The starting design was a 69-residue helical minibinder modelled against a PadR-like family transcriptional regulator from Pseudomonadota.

Target sequence: MKQIADYTDRSYWQGTIKMSLSKFFVLCVLHRKPMHGYEVVQAVEKTTNGCCSPSEGTVYPVLNEFEAGGYLTSHPEVVQGRQRKVYELTNKGRDAFRVATEAWMDVTQHILASRDATQTRTASSTTPVPQPQGKACCE

Starting binder sequence: SAEEVIRIWREMLDVMVDMPGEEAEKRLKSLLKRFKEEVKKDPDSYSPAQQFIINFHEIFVSFDLEQLQ

Here is the predicted structure of the unmutated complex.
Amino acid sequence: MKQIADYTDRSYWQGTIKMSLSKFFVLCVLHRKPMHGYEVVQAVEKTTNGCCSPSEGTVYPVLNEFEAGGYLTSHPEVVQGRQRKVYELTNKGRDAFRVATEAWMDVTQHILASRDATQTRTASSTTPVPQPQGKACCE
Amino acid sequence: SAEEVIRIWREMLDVMVDMPGEEAEKRLKSLLKRFKEEVKKDPDSYSPAQQFIINFHEIFVSFDLEQLQ
Repeated sequence: MKQIADYTDRSYWQGTIKMSLSKFFVLCVLHRKPMHGYEVVQAVEKTTNGCCSPSEGTVYPVLNEFEAGGYLTSHPEVVQGRQRKVYELTNKGRDAFRVATEAWMDVTQHILASRDATQTRTASSTTPVPQPQGKACCE
Repeated sequence: SAEEVIRIWREMLDVMVDMPGEEAEKRLKSLLKRFKEEVKKDPDSYSPAQQFIINFHEIFVSFDLEQLQ
């Protein structure tokens, strides 16, 4: 019954957006240094002001997915008397971060440029726009 | 201008991915300041979609800066 996505459902879009952003932020946090899972959760919550869910329901599934795919490794470390996992990007994970940031740049630069096409190479075959002949821009 | 915003954003991306941490911190701080100043020059010229992307860029860079500090 819940297997068919309802794309008119706000919770579906909220979940998809949060998961995608959380994947990106997890890579961003870990590309600089290894971190404990609770630190990754805290960093994502602090930076997103809670919009990407600070609960384990978002970040830990992402960590598990990335580790299962070989993008992260983890090892135990004792912190304040408790054993915690420390996560670290693998080379595959660093490659994923590079690819993800390049993909974001590709999309976002096109969106930002849509208002200003002076530097685009959109050599269009559309009809030429007539130029004003000596009148001010009011014509 | 959007062109300058795009150039600053691309430079920030290159620094985040490729530059060593201490130098990256200094460079990103300077670039983020320039990015914010450039956006503020014409704050009403951006569509809602463009404003969303601009805000996300600022958050993304600020997040990386926090990790460097």

All structures and binding effects described here were computed, not measured.

The binder sat on the target through its first and third helices. In helix 1, Ile6, Trp9, Leu13 and Val17 lay along the target's helical stretch from Arg98 to Ala113, and Asp18 formed a salt bridge with target Arg98. Early in helix 3, Gln50 hydrogen-bonded to the backbone of target Ile111 and Leu112. Further along, binder Phe56, Phe60 and Phe63 covered a largely nonpolar surface that included target Phe24, Phe25, Cys28 and Val29. Binder Asp64 and Glu66 paired with target Arg32 and Lys46, respectively.

## Mutant 1: Phe63→Ala

Phe63→Ala, in binder helix 3, left predicted binding about unchanged. The ring had touched target Cys28, Val29, Ala43 and Thr47, whereas alanine reached only Thr47. Elsewhere, binder Arg10 traded a hydrogen bond to target Gln109 for a salt bridge with Glu102. The contacts did not clearly explain why losing the ring cost so little. The starting design remained the running best.

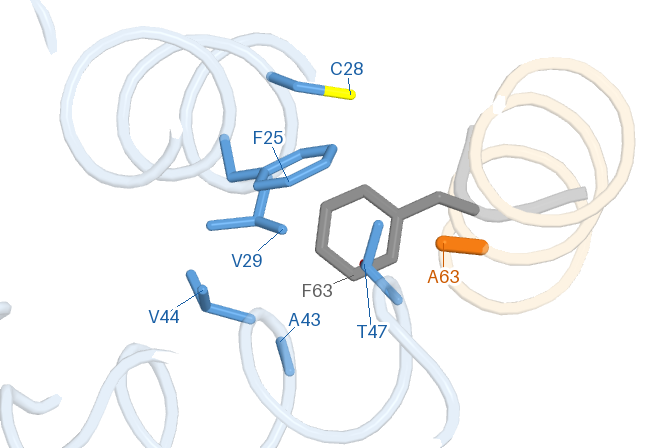
Phe63→Ala, with the old side chain in gray, the new one in orange, and target residues including Cys28, Val29, Ala43 and Thr47 in blue. The close-ups each come from a single predicted structure, whose polar contacts are dashed; the discussion ignores those that don't recur across predictions.

## Mutant 2: Ile59→Asn

With Ile59→Asn in helix 3, the binder came out far ahead in the prediction. Isoleucine had only grazed target Thr47, but asparagine rested against it and hydrogen-bonded to its backbone, suggesting that an amide suited this spot better than a hydrocarbon.

Binder Phe52 and Phe56 also gained contacts with target Cys51 and Thr47, respectively, and binder His57 formed a hydrogen bond to target Trp104. Hydrogen bonds to target Arg32, Thr108 and Arg115 were lost, so the benefit may have reflected a wider resettling of the interface. This mutant became the running best.

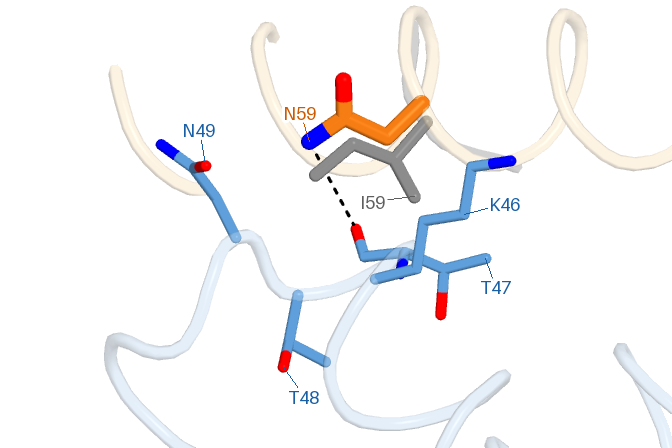
Ile59→Asn beside target Lys46, Thr47, Thr48 and Asn49, with the old binder overlaid on the new pose.

## Mutant 3: Leu68→Glu

Leu68→Glu, at the end of binder helix 3, was predicted to diminish binding and was dropped. Leucine had leaned against target Arg32. Glutamate made a salt bridge with it instead, while binder Phe63 lost touch with target Thr47. An ion pair competing with water may have been worth less than the packing it replaced.

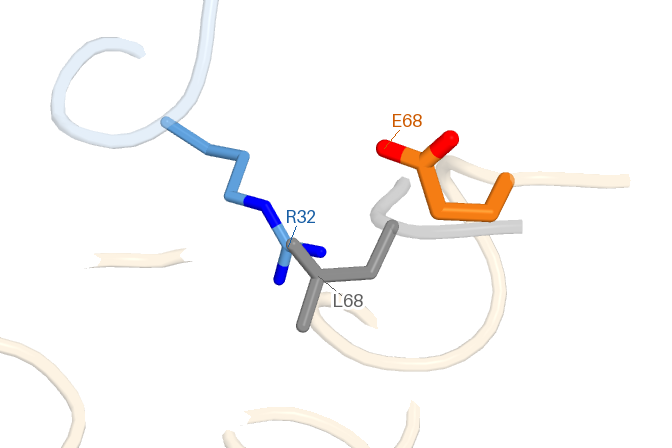
Leu68→Glu next to target Arg32, with the old binder superimposed on the new pose.

## Mutant 4: Gln67→Arg

The helix 3 substitution Gln67→Arg came out level with the running best in the prediction. Glutamine had touched target Arg32 and hydrogen-bonded to Lys33. Arginine extended to target Met35 and bonded to the backbone of Lys33 and Pro34. These extra loop contacts brought no evident advantage, perhaps because ordering a long side chain has a cost. Gln67 stayed.

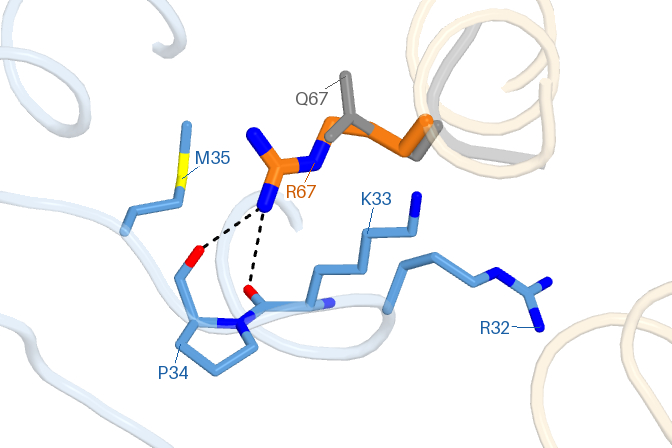
Gln67→Arg with target Arg32, Lys33, Pro34 and Met35.

## Mutant 5: Arg10→Tyr

In binder helix 1, Arg10→Tyr made no appreciable difference to predicted binding. Tyrosine kept arginine's contact with target Met105 and added packing and a hydrogen bond at Gln109. The Met105 contact apparently did not require a charged residue. The substitution was not kept.

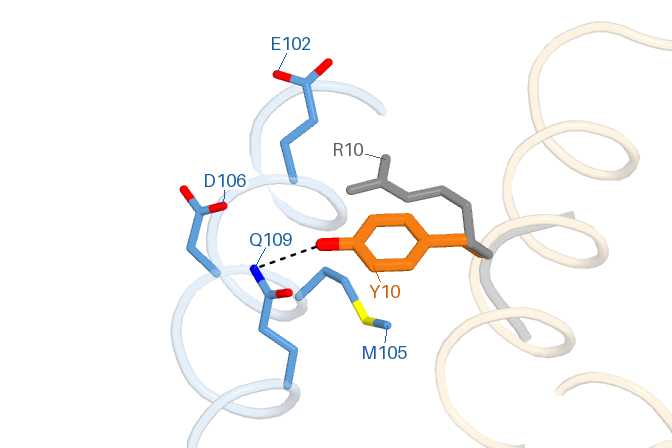
Arg10→Tyr facing target Glu102, Met105, Asp106 and Gln109.

## Mutant 6: Phe63→Asp

Phe63→Asp put the binder far behind in the prediction and was discarded. In the running best, this helix 3 ring lay against target Val29, Met35, Ala43 and Thr47, but aspartate made only hydrogen bonds to Thr47. Since alanine had been tolerated, albeit in the starting design, the likelier problem was placing a charge on a mostly nonpolar patch, more than losing the ring.

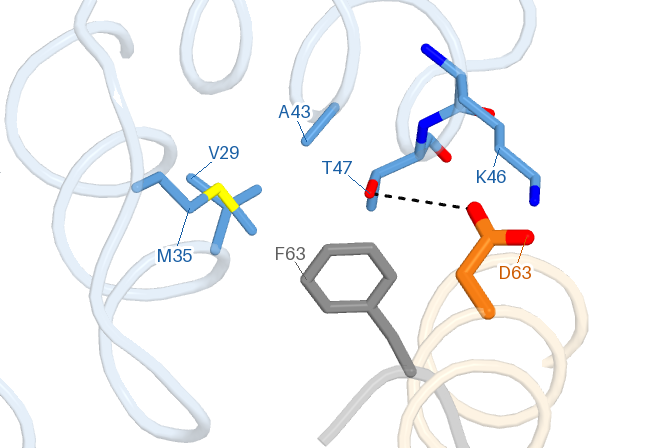
Phe63→Asp among target Val29, Met35, Ala43, Lys46 and Thr47.

## Mutant 7: Leu68→Ile

Predicted binding held steady with Leu68→Ile, near the binder's C-terminus. Both isomers rested against target Arg32. Taken with the glutamate result, this suggested that nonpolar contact with the arginine mattered more than the exact branching of the side chain. Leucine was retained.

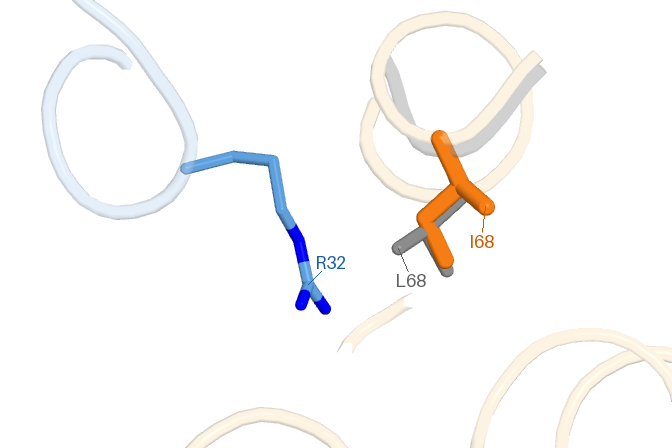
Leu68→Ile alongside target Arg32.

## Mutant 8: Asp64→Leu

Asp64→Leu, in binder helix 3, was predicted to diminish binding sharply and was set aside. Aspartate had hydrogen-bonded to target His31 and formed a salt bridge with Arg32. A leucine side chain can do neither, which was a plausible cause. However, the mutant could not be placed reliably on the target, so its contacts were unknown.

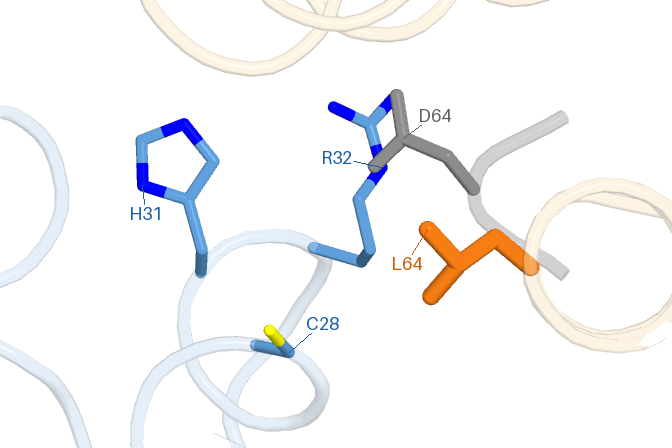
Asp64→Leu with target Cys28, His31 and Arg32.

## Mutant 9: Asp64→Ala

At the same binder position, Asp64→Ala came out far behind the running best in the prediction. Alanine still touched target Arg32 but lost the salt bridge and the bond to His31. Binder Phe60, Phe63 and Gln67 each shed contact too. With both a small and a large nonpolar residue faring badly, the missing carboxylate was a better explanation than crowding. Asp64 was kept.

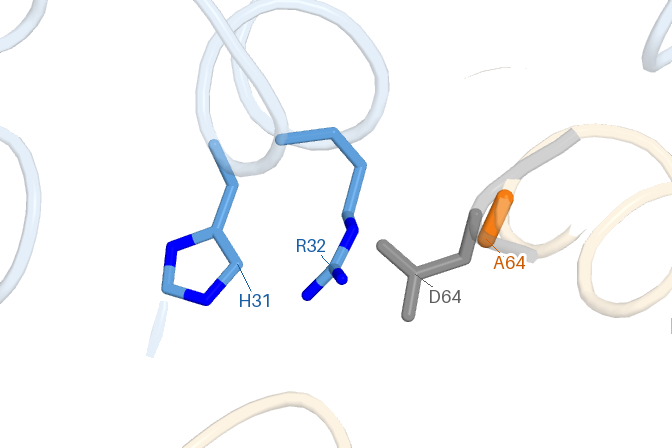
Asp64→Ala near target His31 and Arg32.

## Mutant 10: Ile53→Leu

Ile53→Leu, in binder helix 3, was neutral in the prediction and was not adopted. Both side chains met target Thr108 and Ile111, and leucine exchanged a contact with Leu112 for one with Trp104. This hydrophobic stretch of the target seemed to accept either shape.

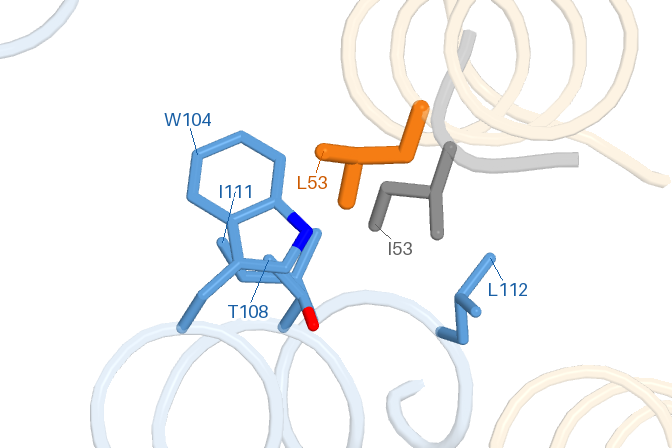
Ile53→Leu against target Trp104, Thr108, Ile111 and Leu112.

## Mutant 11: Met19→Gln

Met19→Gln, in the loop after binder helix 1, left the prediction much as it was. Methionine had scarcely reached target Arg32, and glutamine hydrogen-bonded to it through the binder's main chain. Such a bond needs no particular side chain, consistent with a peripheral role for this position. The running best was unchanged.

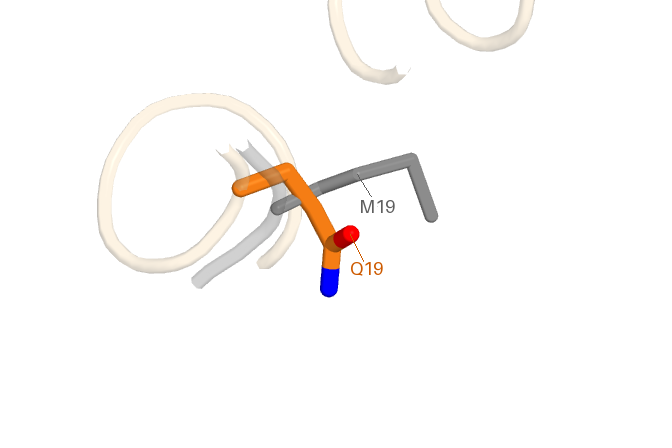
Met19→Gln, with no target residue near enough to be drawn.

## Mutant 12: Arg10→Lys

A binder carrying Arg10→Lys in helix 1 roughly tied with the running best in the prediction. Lysine preserved the positive charge and the contact with target Met105, and added a hydrogen bond to Gln109. As with tyrosine, that bond brought no clear gain, and arginine stayed.

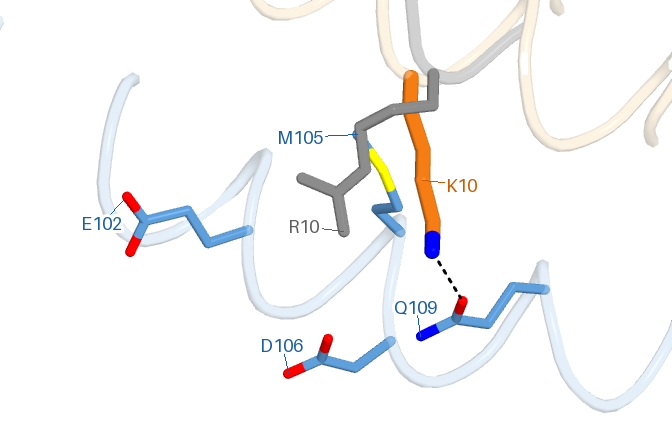
Arg10→Lys opposite target Glu102, Met105, Asp106 and Gln109.

## Mutant 13: Phe60→Leu

Phe60→Leu, in binder helix 3, was predicted to boost binding. Phenylalanine had touched target Cys28, His31 and Phe97, while leucine touched only Cys28. Binder Met16 regained a backbone hydrogen bond to target Arg32, and binder Leu13 lost contact with target Thr101. The smaller side chain may have let the helices seat more comfortably, though the contacts alone did not explain the gain. Leu60 joined Asn59 in the running best.

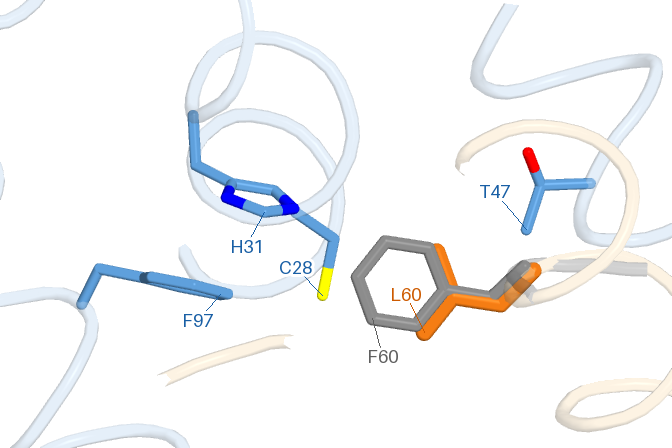
Phe60→Leu with target Cys28, His31, Thr47 and Phe97.

## Mutant 14: Gln50→Phe

Early in binder helix 3, Gln50→Phe greatly diminished predicted binding and was not carried forward. Glutamine had nestled against target Ile111 and Leu112 and hydrogen-bonded to the backbone of those residues and Ser114. The mutant gave no dependable model of the complex. Presumably a bulky ring could not satisfy the backbone groups exposed near the end of the target helix.

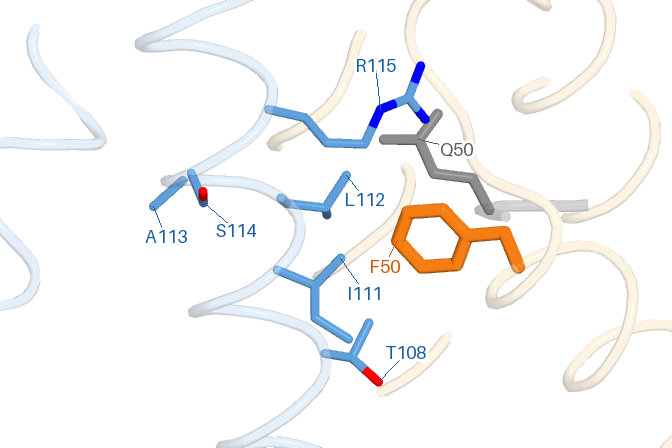
Gln50→Phe near target Ile111, Leu112, Ser114 and Arg115.

## Mutant 15: Gln50→Asn

Gln50→Asn, at the same binder position, came out far behind in the prediction. Asparagine kept the amide but made no consistent contact with the target. Among other shifts, binder Ile53 lost target Leu112 and binder Phe56 lost target Thr48. Being one methylene shorter probably left the amide out of range. Together with the phenylalanine result, this implied a need for both reach and hydrogen bonding, and Gln50 remained.

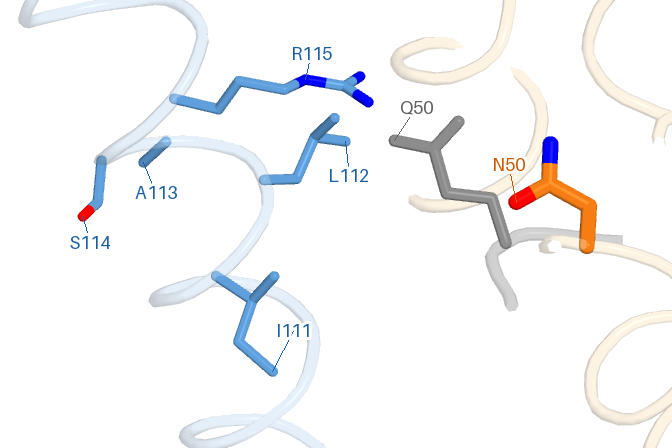
Gln50→Asn beside target Ile111 through Arg115.

## Mutant 16: Leu28→Tyr

With Leu28→Tyr in helix 2, the binder fell behind in the prediction. Leucine had only brushed target Arg32, whereas tyrosine hydrogen-bonded to it. Binder Met16 lost its backbone bond to that arginine and gained contacts with target His31 and Phe97. Tyrosine may have disturbed an arginine already engaged by the binder, but the contacts did not settle the cause. The substitution was dropped.

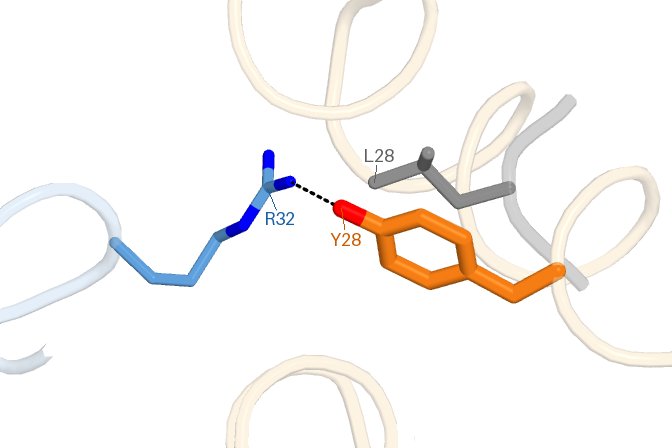
Leu28→Tyr and target Arg32.

## Mutant 17: Trp9→Ile

Trp9→Ile, in binder helix 1, came out ahead in the prediction. Tryptophan had spread across target Met105, Thr108, Gln109 and Leu112, and isoleucine kept only Met105 and Thr108. Binder Leu13 recovered its contact with target Thr101, while binder Met16 traded its bond to target Arg32 for contact with His31. A compact hydrophobic residue may have allowed helix 1 to fit better along its length. The running best now carried Ile9, Asn59 and Leu60.

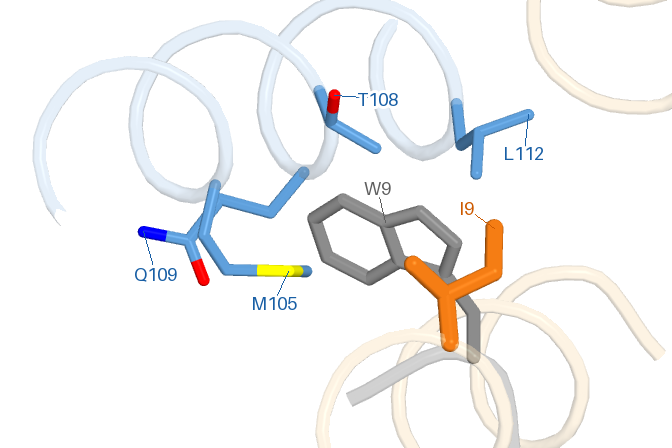
Trp9→Ile against target Met105, Thr108, Gln109 and Leu112.

## Mutant 18: Ala2→Arg

Ala2→Arg, at the start of binder helix 1, had little effect on predicted binding. Alanine had hardly met target Leu112. Arginine hydrogen-bonded to the backbone of target Leu112 and Ser114 but brought its charge close to target Arg115, and binder Ile9 lost contact with target Thr108. The gains and costs may have cancelled, and alanine was retained.

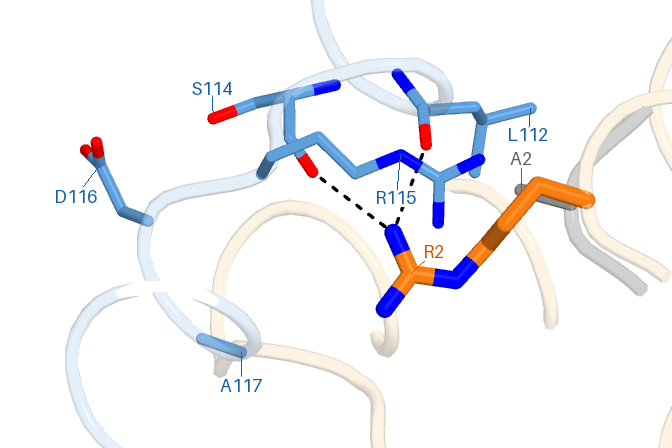
Ala2→Arg near target Leu112, Ser114, Arg115 and Asp116.

## The final design

The best design overall was Trp9→Ile/Ile59→Asn/Phe60→Leu. It came out far ahead of the start in the prediction, with a confidently modelled interface.

Final binder sequence: SAEEVIRIIREMLDVMVDMPGEEAEKRLKSLLKRFKEEVKKDPDSYSPAQQFIINFHENLVSFDLEQLQ

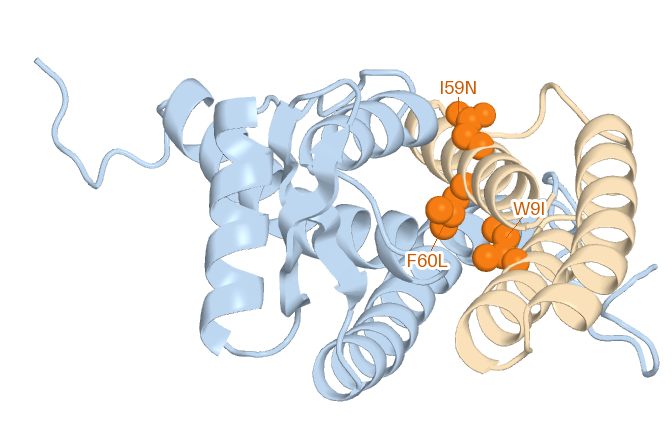
The whole final complex, with the target in pale blue, the binder in pale orange and the side chains that differ from the start as orange spheres.

Against this target, the predictions favored a hydrophobic face on binder helix 3 with well-placed polar anchors. Binder Gln50 reached the backbone of target Ile111 and Leu112, and binder Asp64 engaged target His31 and Arg32. Every replacement tried at either position was heavily penalized. Between them, binder Asn59 beside target Thr47 gave the largest predicted gain, although its hydrogen bond did not persist in the final model.

At binder positions 9 and 60, facing target Met105 and Cys28 respectively, medium-sized aliphatic residues were favored over aromatic ones. Binder Phe56, never varied, lay against target Phe24, Phe25 and Trp104. Binder positions 53 and 68 accepted either leucine or isoleucine, and positions 2, 10, 19 and 67 were indifferent to the substitutions tried.

The predictions argued against shortening binder Gln50 or making it aromatic, removing the carboxylate at 64, placing acidic residues at 63 or 68, and putting tyrosine at 28. Extra hydrogen bonds at the rim earned no predicted advantage, so the favored binder kept its polar anchors and matched the size of its nonpolar side chains to the target surface.